# Side-chain edits in a minibinder against an mRNA interferase

The target is an mRNA interferase from unclassified Chloroflexota.

Target sequence: MARPTEHGEIWEVAVDKRRPVVIVSRDDVGGRREGTTVAAITSTVRGLPTEVLLDHRDGFPRLCAVNCDDLKTIRKTNLDRRIGRLSETKIESLDDALRFALQLR

Starting binder: QRARRYLDYWLRVVEELDDLDDLAEFAREVIYQNFPEYAADFEAAKAEGTIEAIRDFMRRLFERRRRR

Predicted starting complex, target first:
Amino acid sequence: MARPTEHGEIWEVAVDKRRPVVIVSRDDVGGRREGTTVAAITSTVRGLPTEVLLDHRDGFPRLCAVNCDDLKTIRKTNLDRRIGRLSETKIESLDDALRFALQLR
Amino acid sequence: QRARRYLDYWLRVVEELDDLDDLAEFAREVIYQNFPEYAADFEAAKAEGTIEAIRDFMRRLFERRRRR
Repeated sequence: MARPTEHGEIWEVAVDKRRPVVIVSRDDVGGRREGTTVAAITSTVRGLPTEVLLDHRDGFPRLCAVNCDDLKTIRKTNLDRRIGRLSETKIESLDDALRFALQLR
Repeated sequence: QRARRYLDYWLRVVEELDDLDDLAEFAREVIYQNFPEYAADFEAAKAEGTIEAIRDFMRRLFERRRRR
């Protein structure tokens, strides 16, 4: 079944345990790609530029971080439920964190 | 360039967080990991119990580091 995903979407996944992730792969509007790359969201905040902090304004009741040092490519069948999408400002932060994490210009 | 990116990132987050507990948690991680010699001064600023006390402390520290 087609499963469209877009860069910056927040999904709940169940790989080893149930947890939220952010889609970092480019948009898949037709939903035909078999996999997608995601960054983990964690309550452990390290203070690194590879993190995007999320708080109550982002829909998270406690401070947490998108960890762009923790990227996994998963099958789209592991995406359970779309929780939401990062704001445009936070997508810009995500892009900066990914550039830092992957040593891109 | 990368050292400046750390300072720029930290300052951005310090200015953005609007909850005292969230700001204190983030600032504590930065200080203890990167500036442990300032831990006592940070705890004194935190004890004032305001967002502005922590922001002012972090701003002054980051400005000193940029100049050195």

All structures and outcomes here are computed predictions, not laboratory measurements.

## The surface facing target Leu53 and Leu63

Asp22→Leu replaces a helix 2 residue that rests on target Leu63, near the like charge of target Asp55. Predicted binding is greatly weakened relative to the starting design. No reliable complex emerges, so contacts cannot explain why removing an apparent repulsion costs so much.

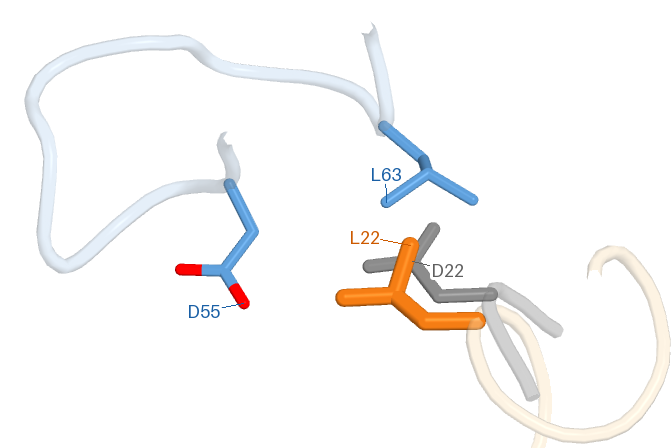
Asp22→Leu beside target Asp55 and Leu63, with the old side chain gray, the new one orange and target residues blue. Dashes in these pictures mark polar contacts in a single prediction; some don't hold up in repeat predictions, and the text doesn't count them.

Val13→Gly removes a helix 1 side chain that lies against target Leu53. The edit shifts predicted binding favorably, and this mutant becomes the current lead. Gly13 only grazes Leu53, but binder Leu17 now meets it, and binder Tyr9 gains packing with target Gly47 and Glu51; binder Asp18 loses packing with target Arg57. Less bulk may let the neighbors settle closer.

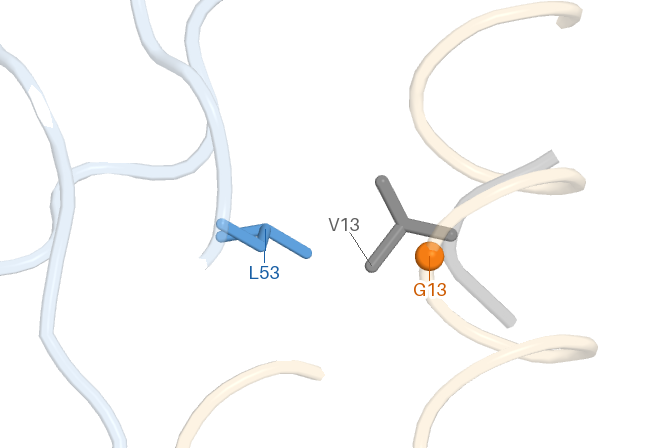
Val13→Gly beside target Leu53.

Phe26→Val + Val30→Ile alters helix 2, where Phe26 contacts target Leu53 and Val30 brushes target Gly47. The computed verdict is strongly detrimental. The binder cannot be placed with confidence; loss of the aromatic ring is a plausible cause, though neither edit is isolated.

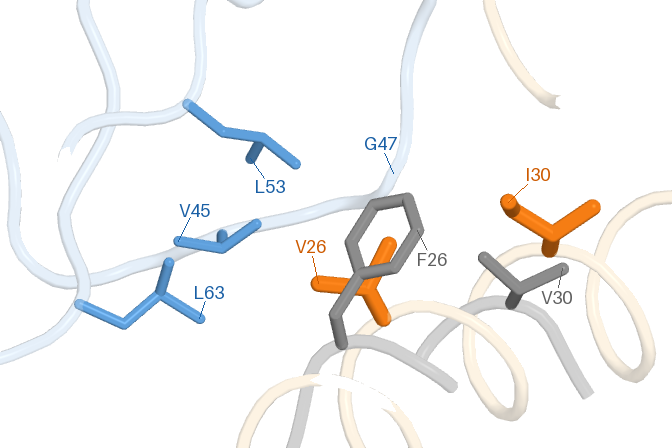
Phe26→Val + Val30→Ile among target Val45, Gly47, Leu53 and Leu63.

Glu25→Ala + Phe26→His changes residues lying against target Leu63 and Leu53, respectively. Modeling suggests that the binder loses much of its affinity, and its placement becomes uncertain. A shorter side chain and a more polar ring could each cover these leucines less well.

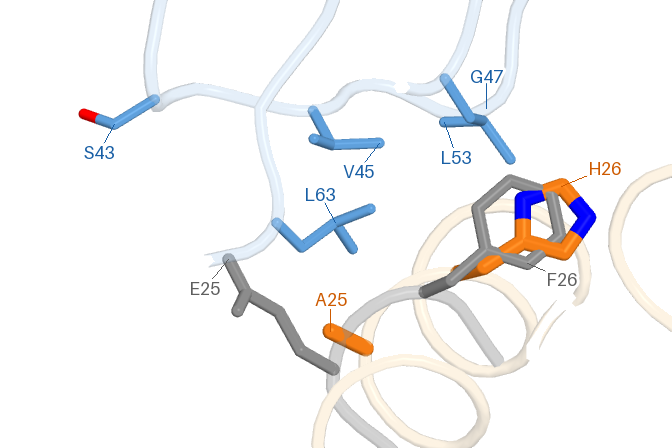
Glu25→Ala + Phe26→His near target Val45, Gly47, Leu53 and Leu63.

## Helix 1 and the adjoining loop

Tyr9→Trp + Phe26→Trp enlarges two aromatics. Tyr9 lies along target Gly47, Leu48, Pro49 and Glu51 and hydrogen-bonds to the Glu51 backbone, while Phe26 meets target Leu53. On this prediction, binding would be much weaker. No dependable binding mode appears, perhaps because one or both indoles crowd the interface.

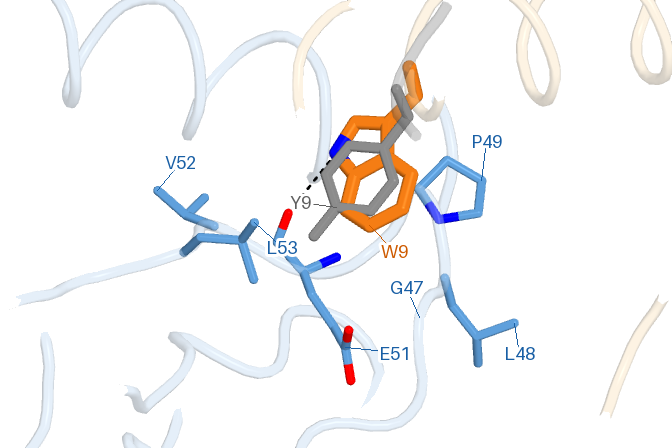
Tyr9→Trp along target Gly47, Leu48, Pro49 and Glu51.

Arg5→Glu + Tyr9→Gly removes that tyrosine ring and reverses the charge of Arg5, which touches target Pro49 and Phe100 and hydrogen-bonds to the backbone of target Asp96. The mutant is expected to be far less able to bind. Its position is unresolved; losing the tyrosine's broad contact may contribute.

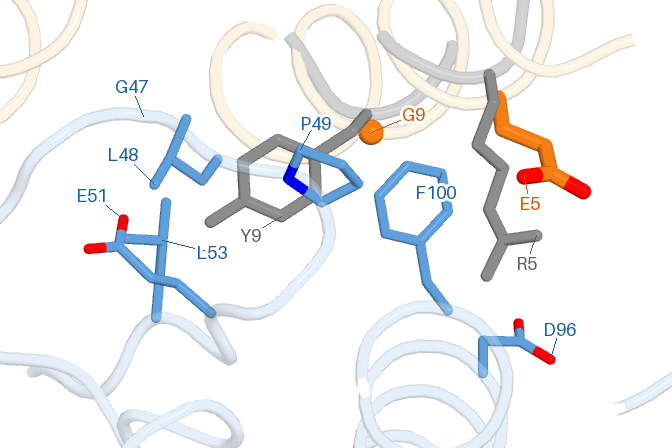
Arg5→Glu + Tyr9→Gly near target Pro49, Glu51, Asp96 and Phe100.

Arg5→Glu + Asp19→Arg pairs the same reversal with an edit to a loop residue that has no persistent target contact. Predicted binding improves, and both edits join Gly13 in the current lead. Glu5 keeps only the Phe100 contact, Arg19 reaches target His56, and binder Glu16 comes near the like-charged target Asp58. The new histidine contact may help, although credit cannot be divided. Tolerance of Glu5 here points toward Gly9 as the preceding mutant's liability.

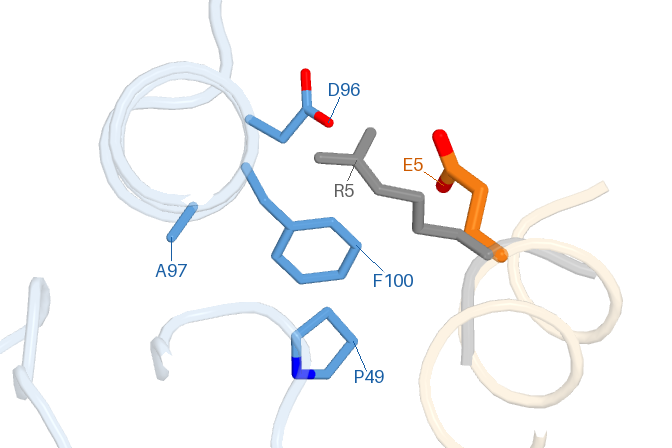
Arg5→Glu near target Pro49, Asp96, Ala97 and Phe100.

Tyr6→Ile replaces a ring spanning target Pro49 and Phe100. Placed in the current lead, it shifts predicted binding very unfavorably. Ile6 reaches only Phe100, while binder Glu5 and Leu17 lose contact with target Phe100 and Asp55, respectively. A short, branched side chain apparently cannot bridge this patch.

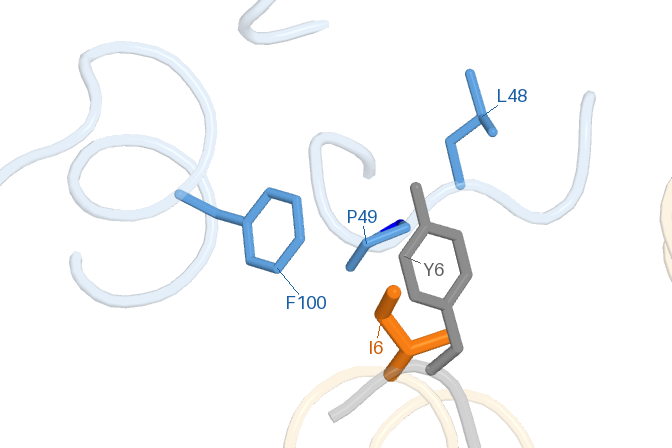
Tyr6→Ile beside target Leu48, Pro49 and Phe100.

Glu16→Asp + Glu29→Ala shortens two acidic residues. Glu16 forms a salt bridge with target Lys90 and a hydrogen bond from its backbone to target Arg57; Glu29, in helix 2, skims target Val45 and Arg46. The computed effect is inconsequential, and neither edit is kept. Asp16 trades Lys90 for a salt bridge with Arg57, and Ala29 settles against Arg46, so gains may offset losses.

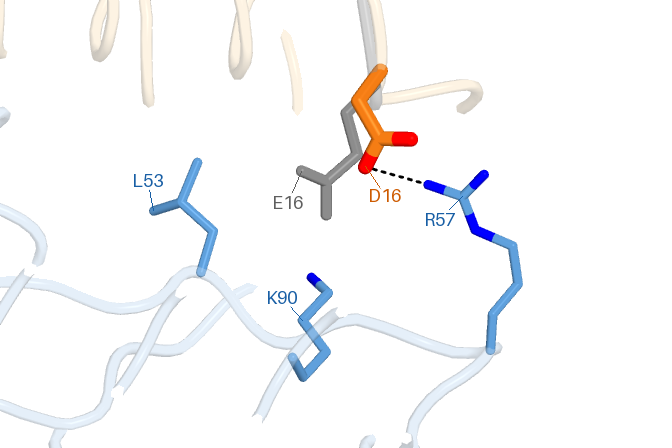
Glu16→Asp near target Leu53, Arg57 and Lys90.

Tyr6→His + Arg19→Tyr changes the ring on target Pro49 and Phe100 and the loop residue on target His56. Modeling suggests that the binder loses affinity. Both new residues keep those partners, and binder Asp22 and Glu25 even gain salt bridges with target Arg62, so the contacts leave the decline unexplained.

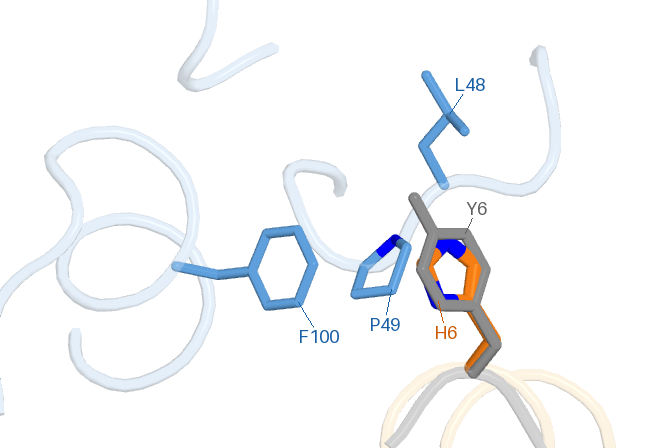
Tyr6→His beside target Leu48, Pro49 and Phe100.

Glu16→Asp alone shortens the side chain paired with target Lys90. On this prediction, binding would be about the same, and Glu16 stays. Asp16 keeps the backbone hydrogen bond, again pairs with target Arg57, and sits near target Asp55 instead of Asp58. One salt bridge seems to substitute for the other.

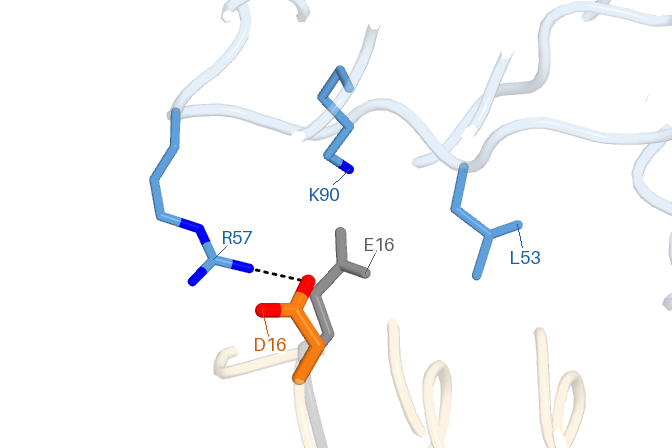
Glu16→Asp with target Leu53, Arg57 and Lys90.

## The face along target Val45 to Leu53, and the periphery

Glu29→Tyr puts a ring where glutamate lightly contacts target Val45 and Arg46. The mutant is expected to be less able to bind. Tyr29 merely brushes Val45, and binder Tyr9 loses the hydrogen bond it makes to the target Leu48 backbone in the current lead. The added bulk may disturb the fit while contributing little packing.

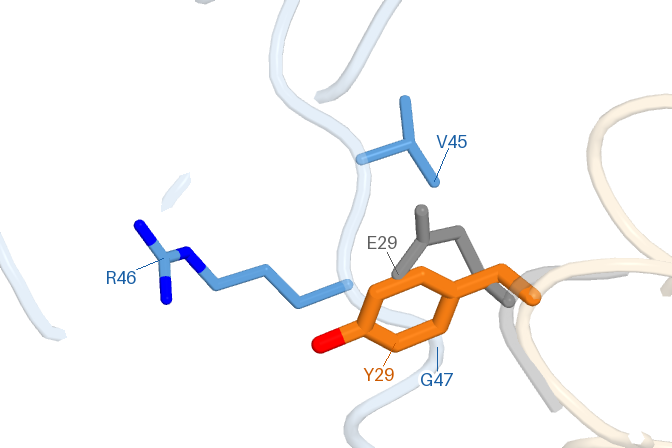
Glu29→Tyr near target Val45, Arg46 and Gly47.

Tyr9→Trp alone replaces the residue hydrogen-bonded to the backbone of target Leu48 and Glu51. Predicted binding is essentially unchanged, and Tyr9 stays. Trp9 loses those bonds but extends its packing to target Leu53, which may compensate. This casts suspicion on Trp26 in the double-tryptophan mutant, although that arose from an earlier lead.

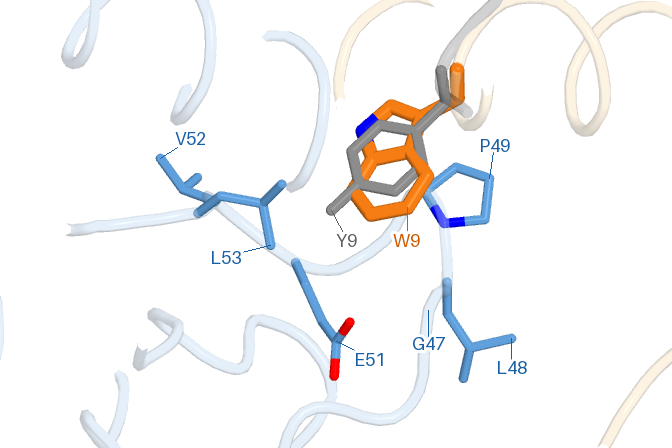
Tyr9→Trp along target Leu48, Pro49, Glu51 and Leu53.

Phe26→Ile exchanges the ring on target Leu53 for a branched aliphatic group. In the current lead, it shifts predicted binding sharply downward. Ile26 contacts target Val45 and Leu63 instead, and binder Tyr9 and Trp10 lose their hydrogen bonds to the target backbone. Phenylalanine probably helps seat helix 1 in a way that hydrophobicity alone cannot.

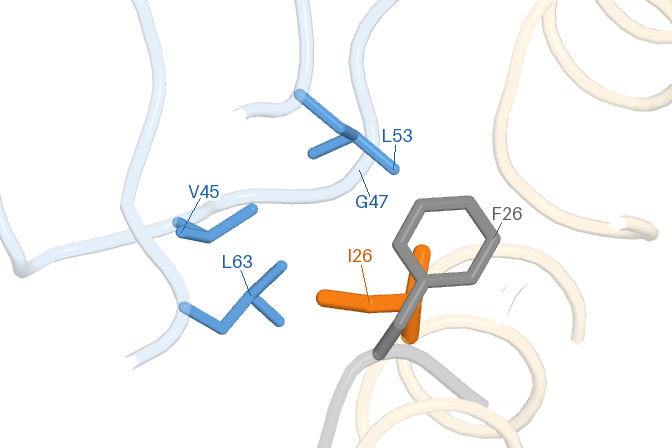
Phe26→Ile among target Val45, Gly47, Leu53 and Leu63.

Tyr9→Trp + Glu29→Phe alters the ring beside target Pro49 and the acid skimming target Val45 and Arg46. The computed verdict is severely detrimental. Trp9 packs as it does alone, and Phe29 scarcely reaches Val45. Binder Glu5 leaves target Phe100, while binder Glu25 pairs with target Arg62. Since Trp9 alone is tolerated, the ring at position 29, or the combination, is probably responsible.

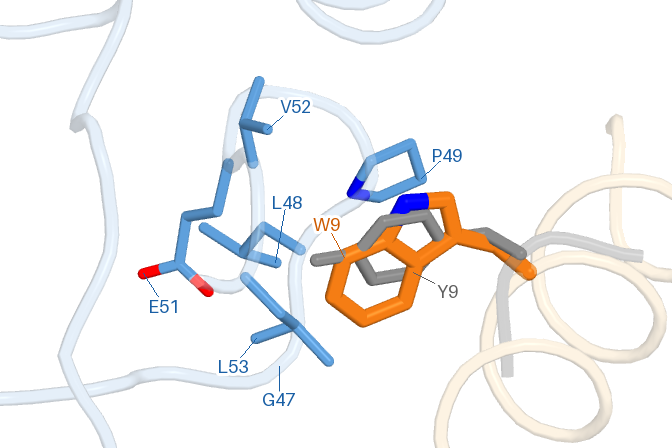
Tyr9→Trp near target Gly47, Pro49, Glu51 and Leu53.

Arg64→Glu reverses a helix 4 charge that has no lasting target contact. Modeling suggests that the binder retains its affinity, and the edit is not adopted. Glu64 likewise finds no partner, consistent with a position outside the interface.

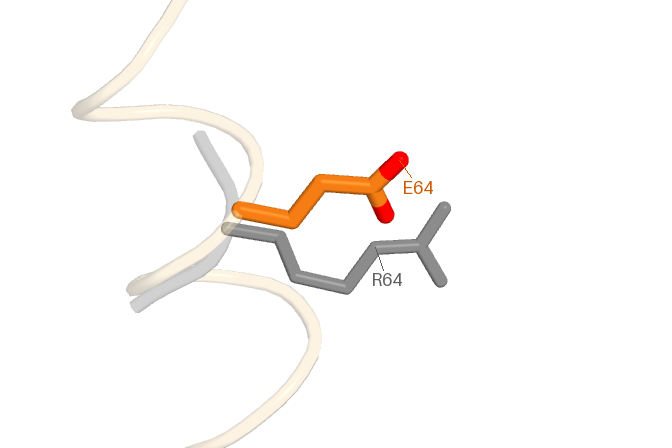
Arg64→Glu, with no target residue near enough to draw.

## Acidic side chains near target Asp55 and Asp58

Asp22→Ile replaces a residue that, in the current lead, both rests on target Leu63 and hydrogen-bonds to its backbone. On this prediction, binding would be much weaker. Ile22 keeps the packing without the bond; binder Tyr9 also loses its bond to target Leu48, and binder Leu17 leaves target Asp55. Together with the leucine mutant, this suggests a need for polarity here.

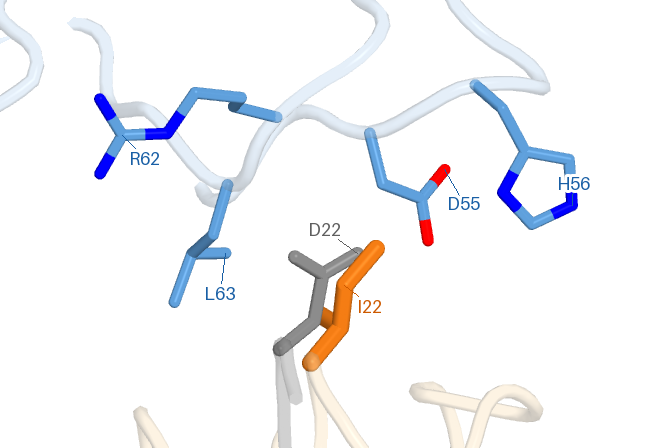
Asp22→Ile near target Asp55, His56, Arg62 and Leu63.

Tyr6→His + Glu16→Leu changes the ring on target Pro49 and Phe100 and the acid paired with target Lys90. The mutant is expected to be far less able to bind, and it yields no trustworthy complex. Leucine cannot form a salt bridge, which may compound any cost of the smaller ring.

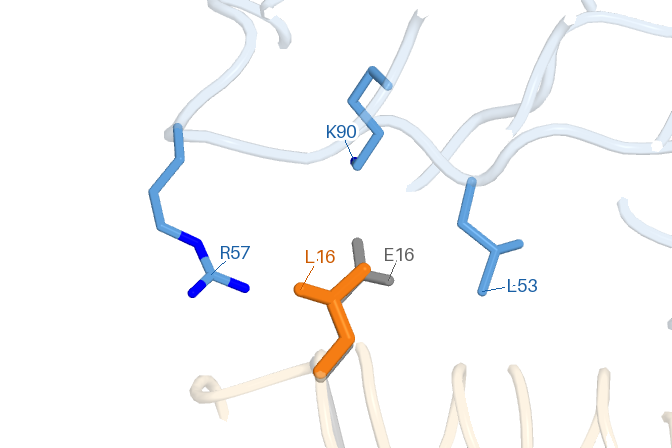
Glu16→Leu near target Leu53, Arg57 and Lys90.

Asp22→Glu lengthens the acid bonded to the target Leu63 backbone. Predicted binding is weakened relative to the current lead. Glu22 preserves the local contacts, and binder Arg2 gains a hydrogen bond to the target Phe100 backbone. However, binder Tyr9 loses its bond to target Leu48, and binder Leu17 and Glu25 part from target Asp55 and Leu63, respectively. The extra length may displace these residues.

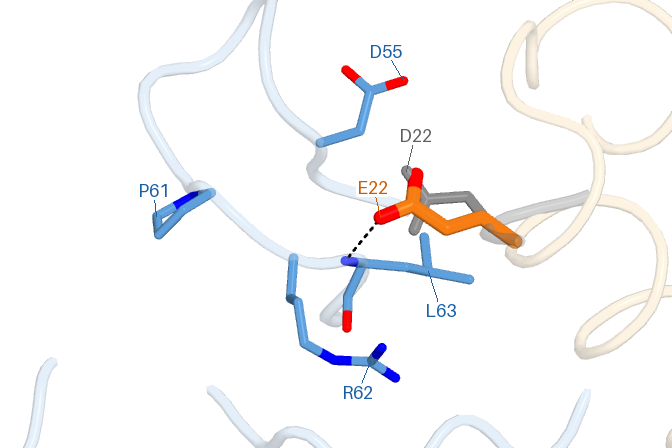
Asp22→Glu near target Asp55, Pro61, Arg62 and Leu63.

## The interface as a whole

The best design carries Arg5→Glu + Val13→Gly + Asp19→Arg and is predicted to bind far better than the start.

Final binder: QRAREYLDYWLRGVEELDRLDDLAEFAREVIYQNFPEYAADFEAAKAEGTIEAIRDFMRRLFERRRRR

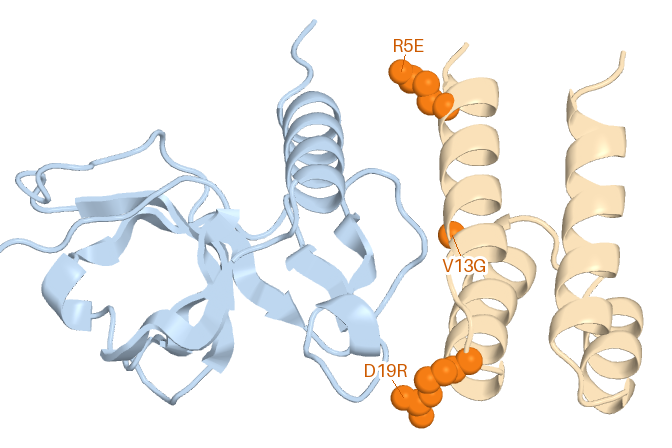
The final complex, with the target pale blue, the binder pale orange and side chains differing from the start as orange spheres.

The predictions favor a binder built around aromatic contacts: Tyr6 across target Pro49 and Phe100, tyrosine or tryptophan at position 9 along target Gly47 to Glu51, and Phe26 on target Leu53. Binder Trp10, never edited, hydrogen-bonds to the target Gly47 backbone. Glycine is preferred to valine at binder position 13, apparently letting binder Leu17 reach target Leu53.

Around this core, they favor Asp22 at the target Leu63 backbone despite a nearby like charge, and either acid at position 16 to pair with target Lys90 or Arg57. Binder Glu5 and Arg19, on target Phe100 and His56, are supported only as a pair. The predictions argue against hydrophobic or longer side chains at binder position 22, replacement of Tyr6 or Phe26, removal of the ring at position 9, and aromatic bulk at position 29.